The binder covers a patch of strands and loops on a WapI family immunity protein from Erwinia aphidicola, a surface where tryptophans and aliphatic side chains lie among charged ones. It is a 64-residue helical minibinder. All structures and binding changes described here come from computational prediction, and none has been observed experimentally.

Target sequence: MFEINDDNLRFSVTPFERITDNDIDPITHTWDWIKVYIEFAVIGLTSQFETSFTVGELTELKASVKKVQAALENHATTNVIFDSLERQISITFGTLTGSDGVSVSLILRPEGHLESAEITYTFFIDQSYFDGIFARINKMISWQN

Starting binder sequence: MTLEEMKAAARELIREHPDMSAYKLHEIIKEMAKRNGFSPEEINEILEFAKEVMLEERRRLRAQ

Predicted starting complex, target first:
């Protein structure tokens, strides 16, 4: 579960099904699909929907978050974007000039089609969040039915 | 069918179905490639190409 839960925001990503690829990449399973349940809640707005990611996408996300963590530790500026193949989730990480924080901008679309509602929300994390983020990405990558 | 013809077919399918989920497009393209006798390595190459096309189409649609 990818989870941010504070006074102003609940955001969670909960895996619930793995669709295994037995045809293409039986060793690394890069083309396995992980189905997840999304929960998003702020004052005045809640949203719940399903989406999916390939294991390959999640592996790339993990590598991108490692780059953000390294940039924060080195006081470097970075801007990293994750756009899901389903187009339902976009996450942008940016290091803040003159601070120890990382901006996280979400774009959430409850449906995969072009006319879906779209939620945008920006929040901030610090270095202490990364271990939890990695643990949750790894939980999705390793999910078994 | 050649590998390049299969990639062209995948691109056309993606462009013709802008509202279809990536999972469904992936499954259709994989089955087309399997039926046409491509090896697992070739199917992986076709699906990696399709992934890039899906991301290109998203960028194109956002620019409008």

The binder's second and third helices lie across target I24, W31, W33 and L85, while the loop preceding them reaches target R87, H113 and L114. Residues not marked as the target's belong to the binder. Each mutant is made from, and compared with, the parent sequence, meaning the best design so far.

What does R58W do in the third helix?

Result: The modelled interface improves. R58 hydrogen-bonds to the backbone of target S84 and L85, but also holds its positive charge against target R87. Tryptophan gives up those bonds and keeps the packing on R87, probably gaining by offering a broad ring without the repulsion. Nearby, L55 now touches target D83, and R59 forms a salt bridge with it. R58W enters the parent sequence.

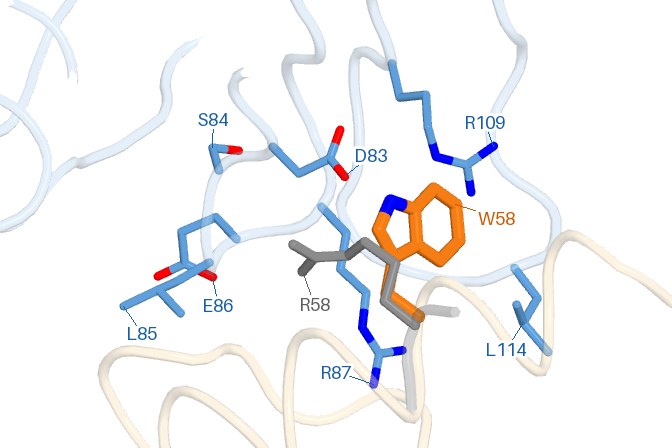
R58W near target S84, L85 and R87, with the old side chain in gray, the new one in orange and target residues in blue. These views use one predicted model apiece and draw its polar contacts as dashes; the description keeps to bonds found in a majority of the models.

How do D19S, E48Y and R59S fare together?

Result: Predicted binding is reduced. In the loop, the small serine only grazes target H113, against which D19 rests. Y48 preserves the contact with target W31, but S59 loses the salt bridge to target D83, and R62 turns from D83 to target E118. Either serine could be responsible. The parent sequence is kept.

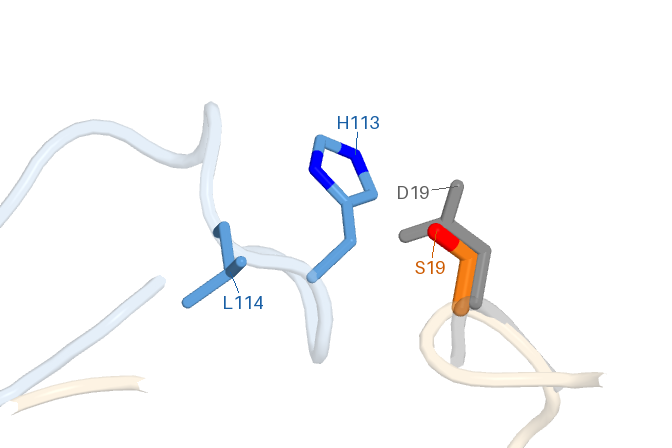
D19S beside target H113 and L114.

What follows from K34L, L47A and E57I?

Result: Predicted binding is essentially unchanged. In the second helix, L34 still lies against target D23 but cannot pair with its charge. A47 still reaches target W31, and I57 drops only a glancing contact with target R87. These losses appear tolerable together, though nothing is carried forward.

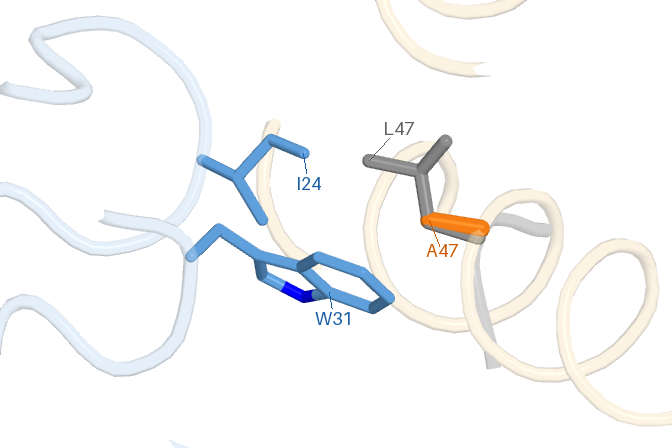
L47A with target I24 and W31.

Where do I43F, E57K and R59A leave the design?

Result: The mutant ranks lower and is set aside. F43 extends the isoleucine's contact with target I24 to target D23. K57 brings a positive charge up to target R87, and A59 loses the salt bridge to target D83. Less favorable electrostatics is a plausible cause, but the bulkier ring may also contribute.

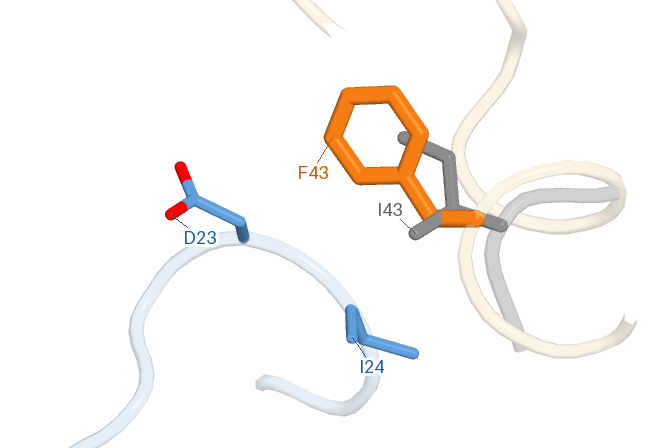
I43F next to target D23 and I24.

Does L61M, near the end of the third helix, make a difference?

Result: The modelled interaction is about as strong as before. Methionine lies against target L114 just as leucine does, consistent with an exchange between similar nonpolar side chains. The parent sequence retains L61.

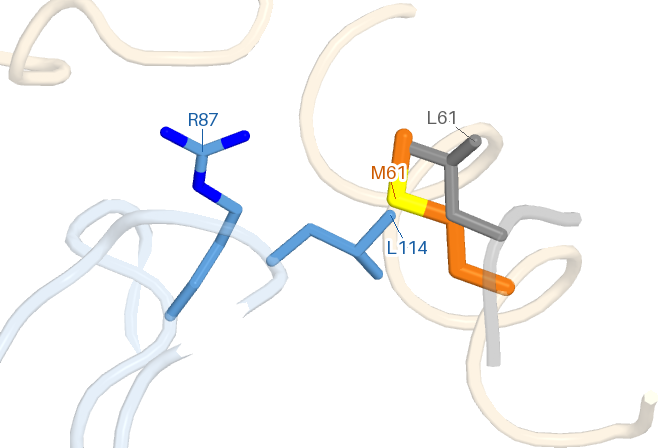
L61M near target R87 and L114.

What is the effect of P18S, L55F and L61I?

Result: The ranking holds level, and the parent sequence stays. S18 keeps the hydrogen bond to target R87, which uses the binder's backbone, and I61 still meets target L114. F55 adds target S84 to the leucine's contacts with target D83 and L85. Meanwhile, R59 and R62 lose their salt bridges to D83, as does K51 to target E60, so gains and losses may cancel.

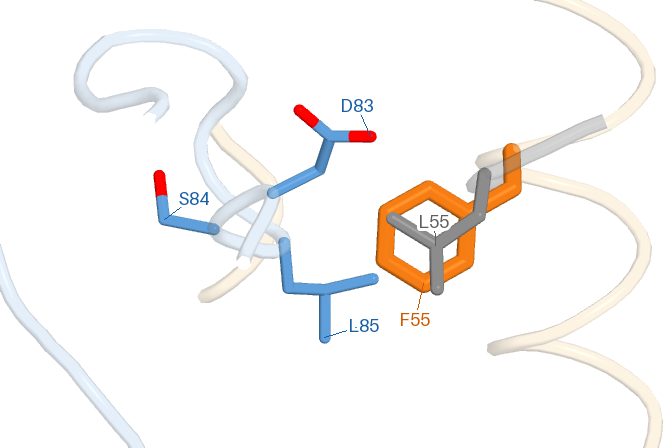
L55F alongside target D83, S84 and L85.

How does the interface respond to K30R, E48D and L55M?

Result: It neither improves nor deteriorates appreciably in the model. R30 preserves the lysine's salt bridges to target D21 and D23, and M55 covers target D83 and L85 as leucine does. The shorter D48 all but lets go of target W31. These conservative substitutions are not adopted.

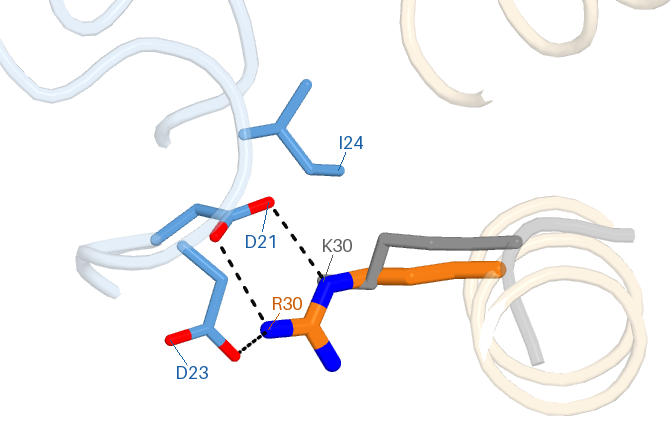
K30R facing target D21, D23 and I24.

What happens with K30Q alone?

Result: Predicted binding stays about the same. Neutral glutamine loses the salt bridges to target D21 and D23 while remaining against target I24. Charge pairs near solvent often contribute little because water competes for them, which may apply here. K30 stays in the parent sequence.

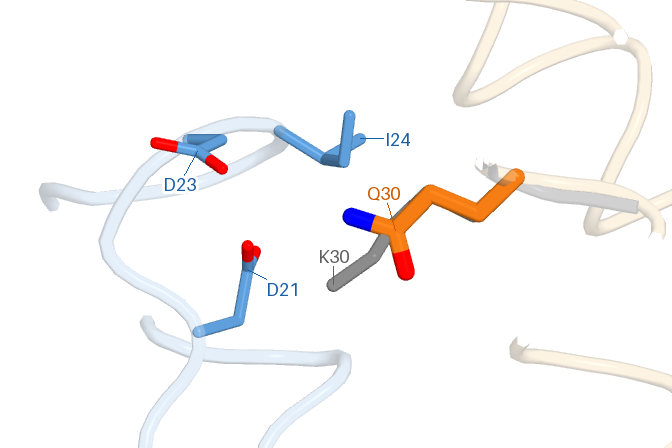
K30Q by target D21, D23 and I24.

What comes of combining A22L, L55F and L61I?

Result: The modelled interface deteriorates sharply, and the mutant is dropped. In the second helix, A22 nestles against target L85 and E86. Leucine keeps the backbone hydrogen bond to E86 but shifts its packing to target W33 and L85. F55 and I61 retain their predecessors' contacts, and that pair was tolerated alongside P18S. Suspicion therefore falls on A22L, which may be too large for its space, although it is not tested alone.

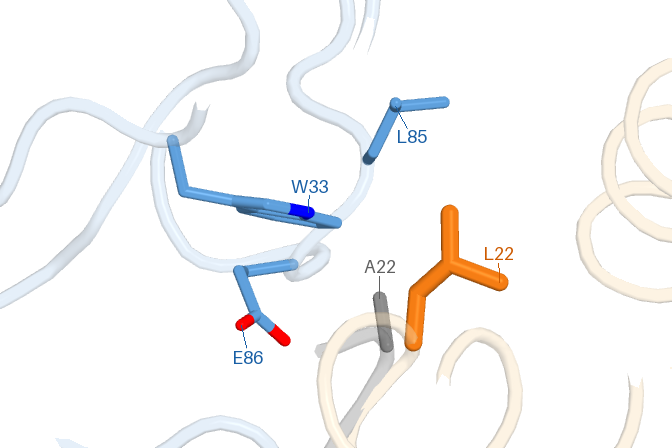
A22L among target W33, L85 and E86.

How does the mutant carrying D19N, K34R and L47F compare?

Result: The modelled interaction gets weaker. N19 stays on target H113 and hydrogen-bonds to the backbone of target L114, but R34 loses steady contact with target D23. F47 touches target I24 as well as W31, while neighboring N44 loses its hold on both and H26 loses its hydrogen bond to target W33. The larger ring may disturb this cluster, though the substitutions cannot be separated. None is retained.

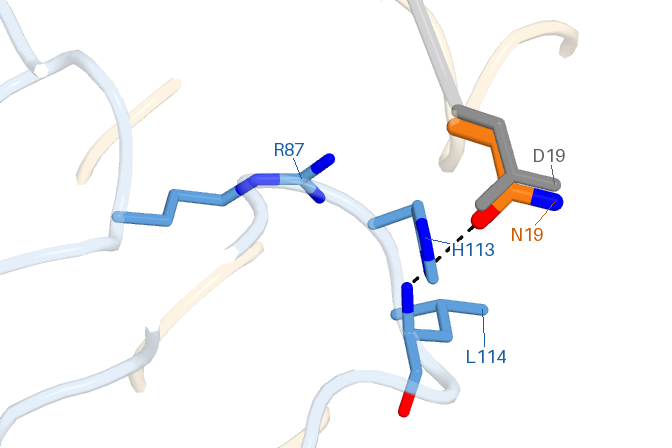
D19N near target R87, H113 and L114.

What does H26L change in the second helix?

Result: The mutant ranks level with the parent sequence, which is kept. Histidine touches target W31 and W33 and hydrogen-bonds to the latter, whereas leucine simply rests on W33. The hydrogen bond seems dispensable when a nonpolar side chain takes its place.

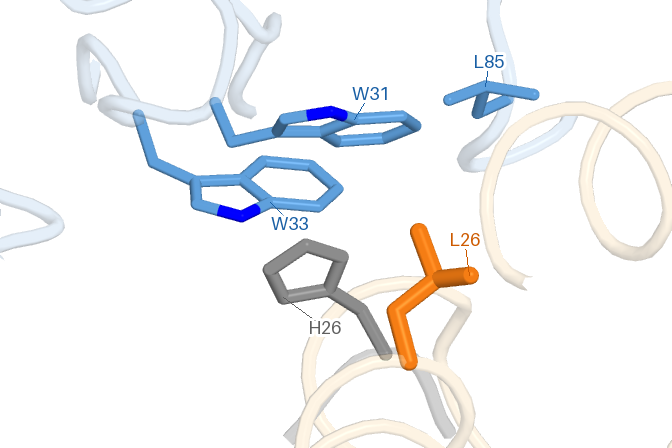
H26L with target W31, W33 and L85.

What about A9R, H26F and P40G together?

Result: No clear change in predicted binding emerges. F26 trades the hydrogen bond for broader packing across target W31, W33 and L85. Position 9, in the first helix, stays clear of the target, and G40 only skims target D23 and I24, as proline does. The extra packing brings no net benefit in this combination, which is not adopted.

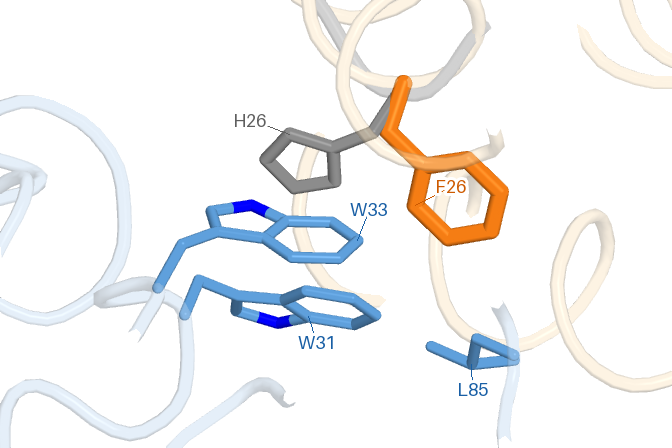
H26F beside target W31, W33 and L85.

Does K34Q alter the outcome?

Result: Predicted binding is effectively unchanged, so K34 remains. Glutamine replaces the salt bridge to target D23 with a hydrogen bond. Together with the tolerated K34L mutant, this suggests that a positive charge is optional here.

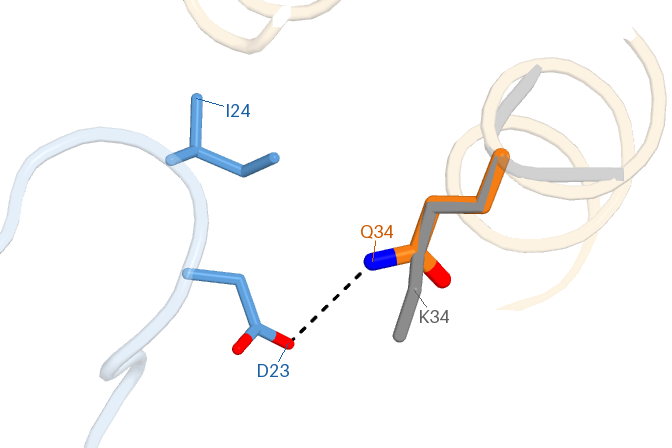
K34Q near target D23 and I24.

What does E48A do in the third helix?

Result: The ranking scarcely moves. Glutamate lies along target W31, which alanine hardly reaches, suggesting that this contact contributes little. The parent sequence is unaltered.

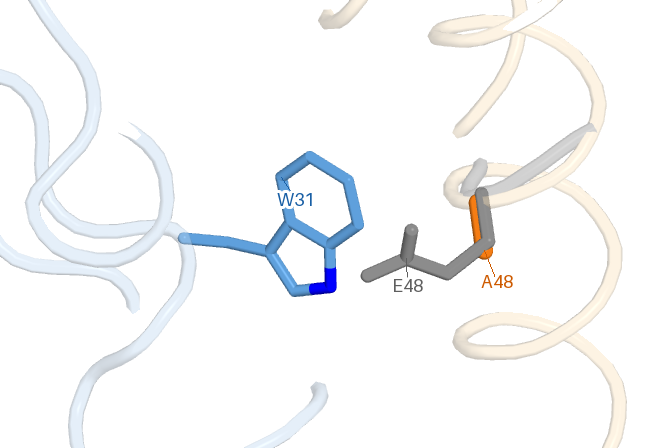
E48A next to target W31.

And what does E48N do at the same position?

Result: The modelled interaction holds steady. Asparagine also only brushes target W31, so neither the length nor the charge of glutamate appears necessary. E48 stays.

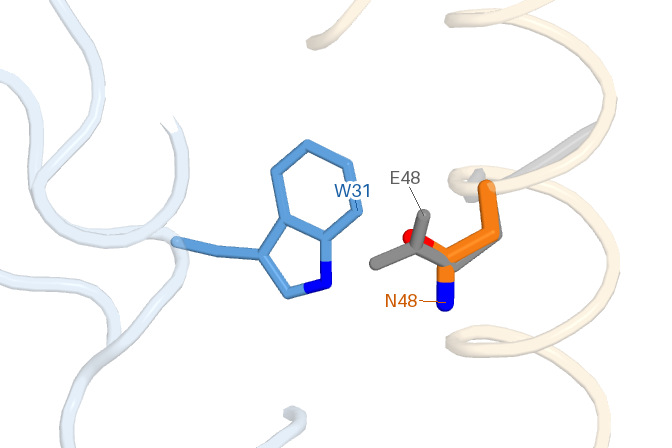
E48N beside target W31.

How is L61F received?

Result: This mutant ranks about the same and is not taken up. Phenylalanine meets target L114, as leucine, methionine and isoleucine do. The position seems indifferent to the shape of its nonpolar side chain.

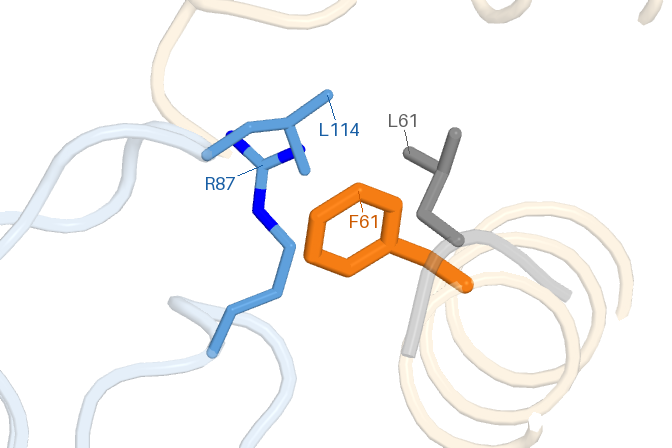
L61F near target R87 and L114.

What do H26F, K51A and M54I do in combination?

Result: Predicted binding is improved. F26 again spans target W31, W33 and L85. A51 gives up the salt bridge to target E60 but stays against L85, while position 54 shifts from L85 to target R87. In the loop, P18 gains contact with target L114, and the M20 backbone hydrogen-bonds to R87. Trimming the lysine may let nonpolar surfaces fit more closely, but no substitution can claim the gain, and H26F brought none with its earlier partners. All three join the parent sequence.

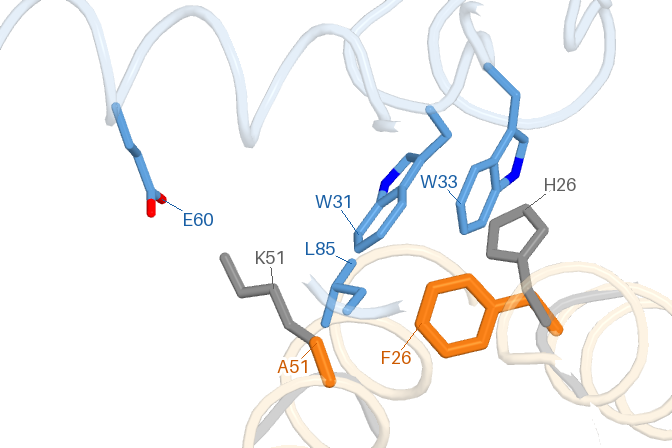
H26F and K51A with target W31, W33, E60 and L85.

What happens on adding Y23F, E48H and L55T?

Result: Predicted binding remains level, and the parent sequence stands. F23 keeps the tyrosine's packing on target I19 and W33 and its backbone hydrogen bond to target E86, so the hydroxyl appears unnecessary. H48 still lies on target W31, while the smaller T55 makes only faint contact with target D83 and L85.

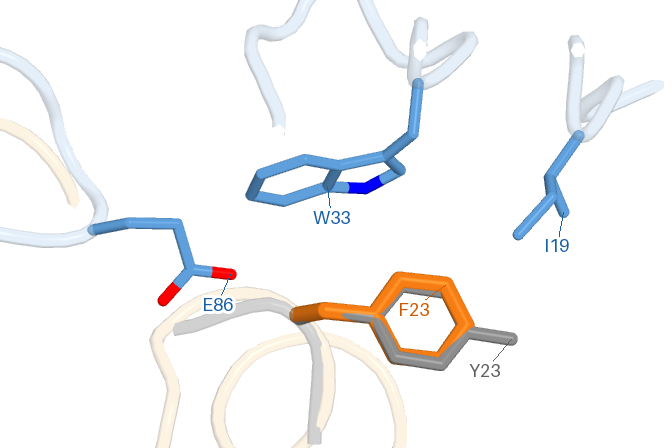
Y23F among target I19, W33 and E86.

How do S21N, K34E and R59H play out?

Result: The modelled interface deteriorates. Loop residue 21 stays at the fringe of target E86 and R87. E34 replaces the salt bridge to target D23 with a like-charge encounter, and H59 largely loses touch with target D83. Since neutral residues were tolerated at 34, repulsion is a plausible cause, though R59H may share the blame. The mutant is not kept.

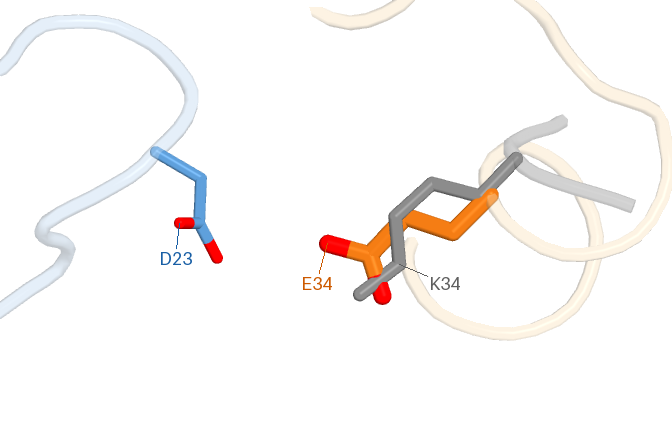
K34E opposite target D23.

The best design overall carries H26F, K51A, M54I and R58W. It ranks far higher than the starting binder, and its interface is predicted with confidence.

Final binder sequence: MTLEEMKAAARELIREHPDMSAYKLFEIIKEMAKRNGFSPEEINEILEFAAEVILEEWRRLRAQ

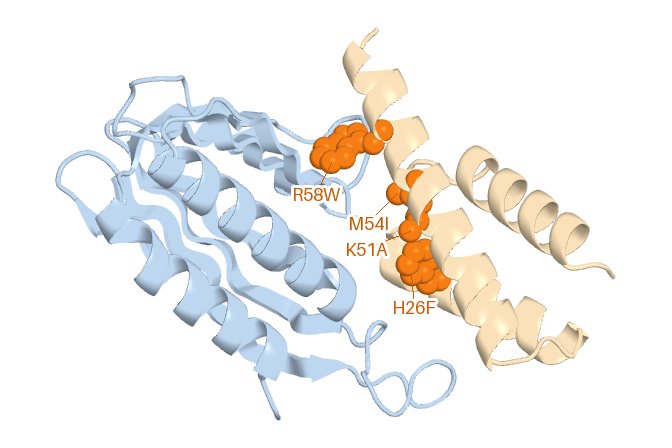
The final complex, with the target in pale blue, the binder in pale orange and side chains that differ from the start as orange spheres.

Against this target, the predictions favor nonpolar cover over target I19, I24, W31, W33 and L85. Aromatic rings at binder positions 23 and 26 supply part of it, supported by I43 and L47, with N44 hydrogen-bonding to target W31. Position 22 is probably best kept small, and F26, A51 and I54 are favored as a set. The clearest single preference is tryptophan over arginine at 58, beside target R87.

Around the edges, the predictions accept varied side chains at 48 and varied nonpolar ones at 61. Positions 30 and 34 can be lysine or glutamine. D19 and R59 are reasonable to keep, since every mutant replacing either ranks lower, although neither is changed alone and the R59 salt bridge is sometimes lost without cost. The features to avoid appear to be bulk at 22, positive charge beside target R87 and negative charge facing target D23.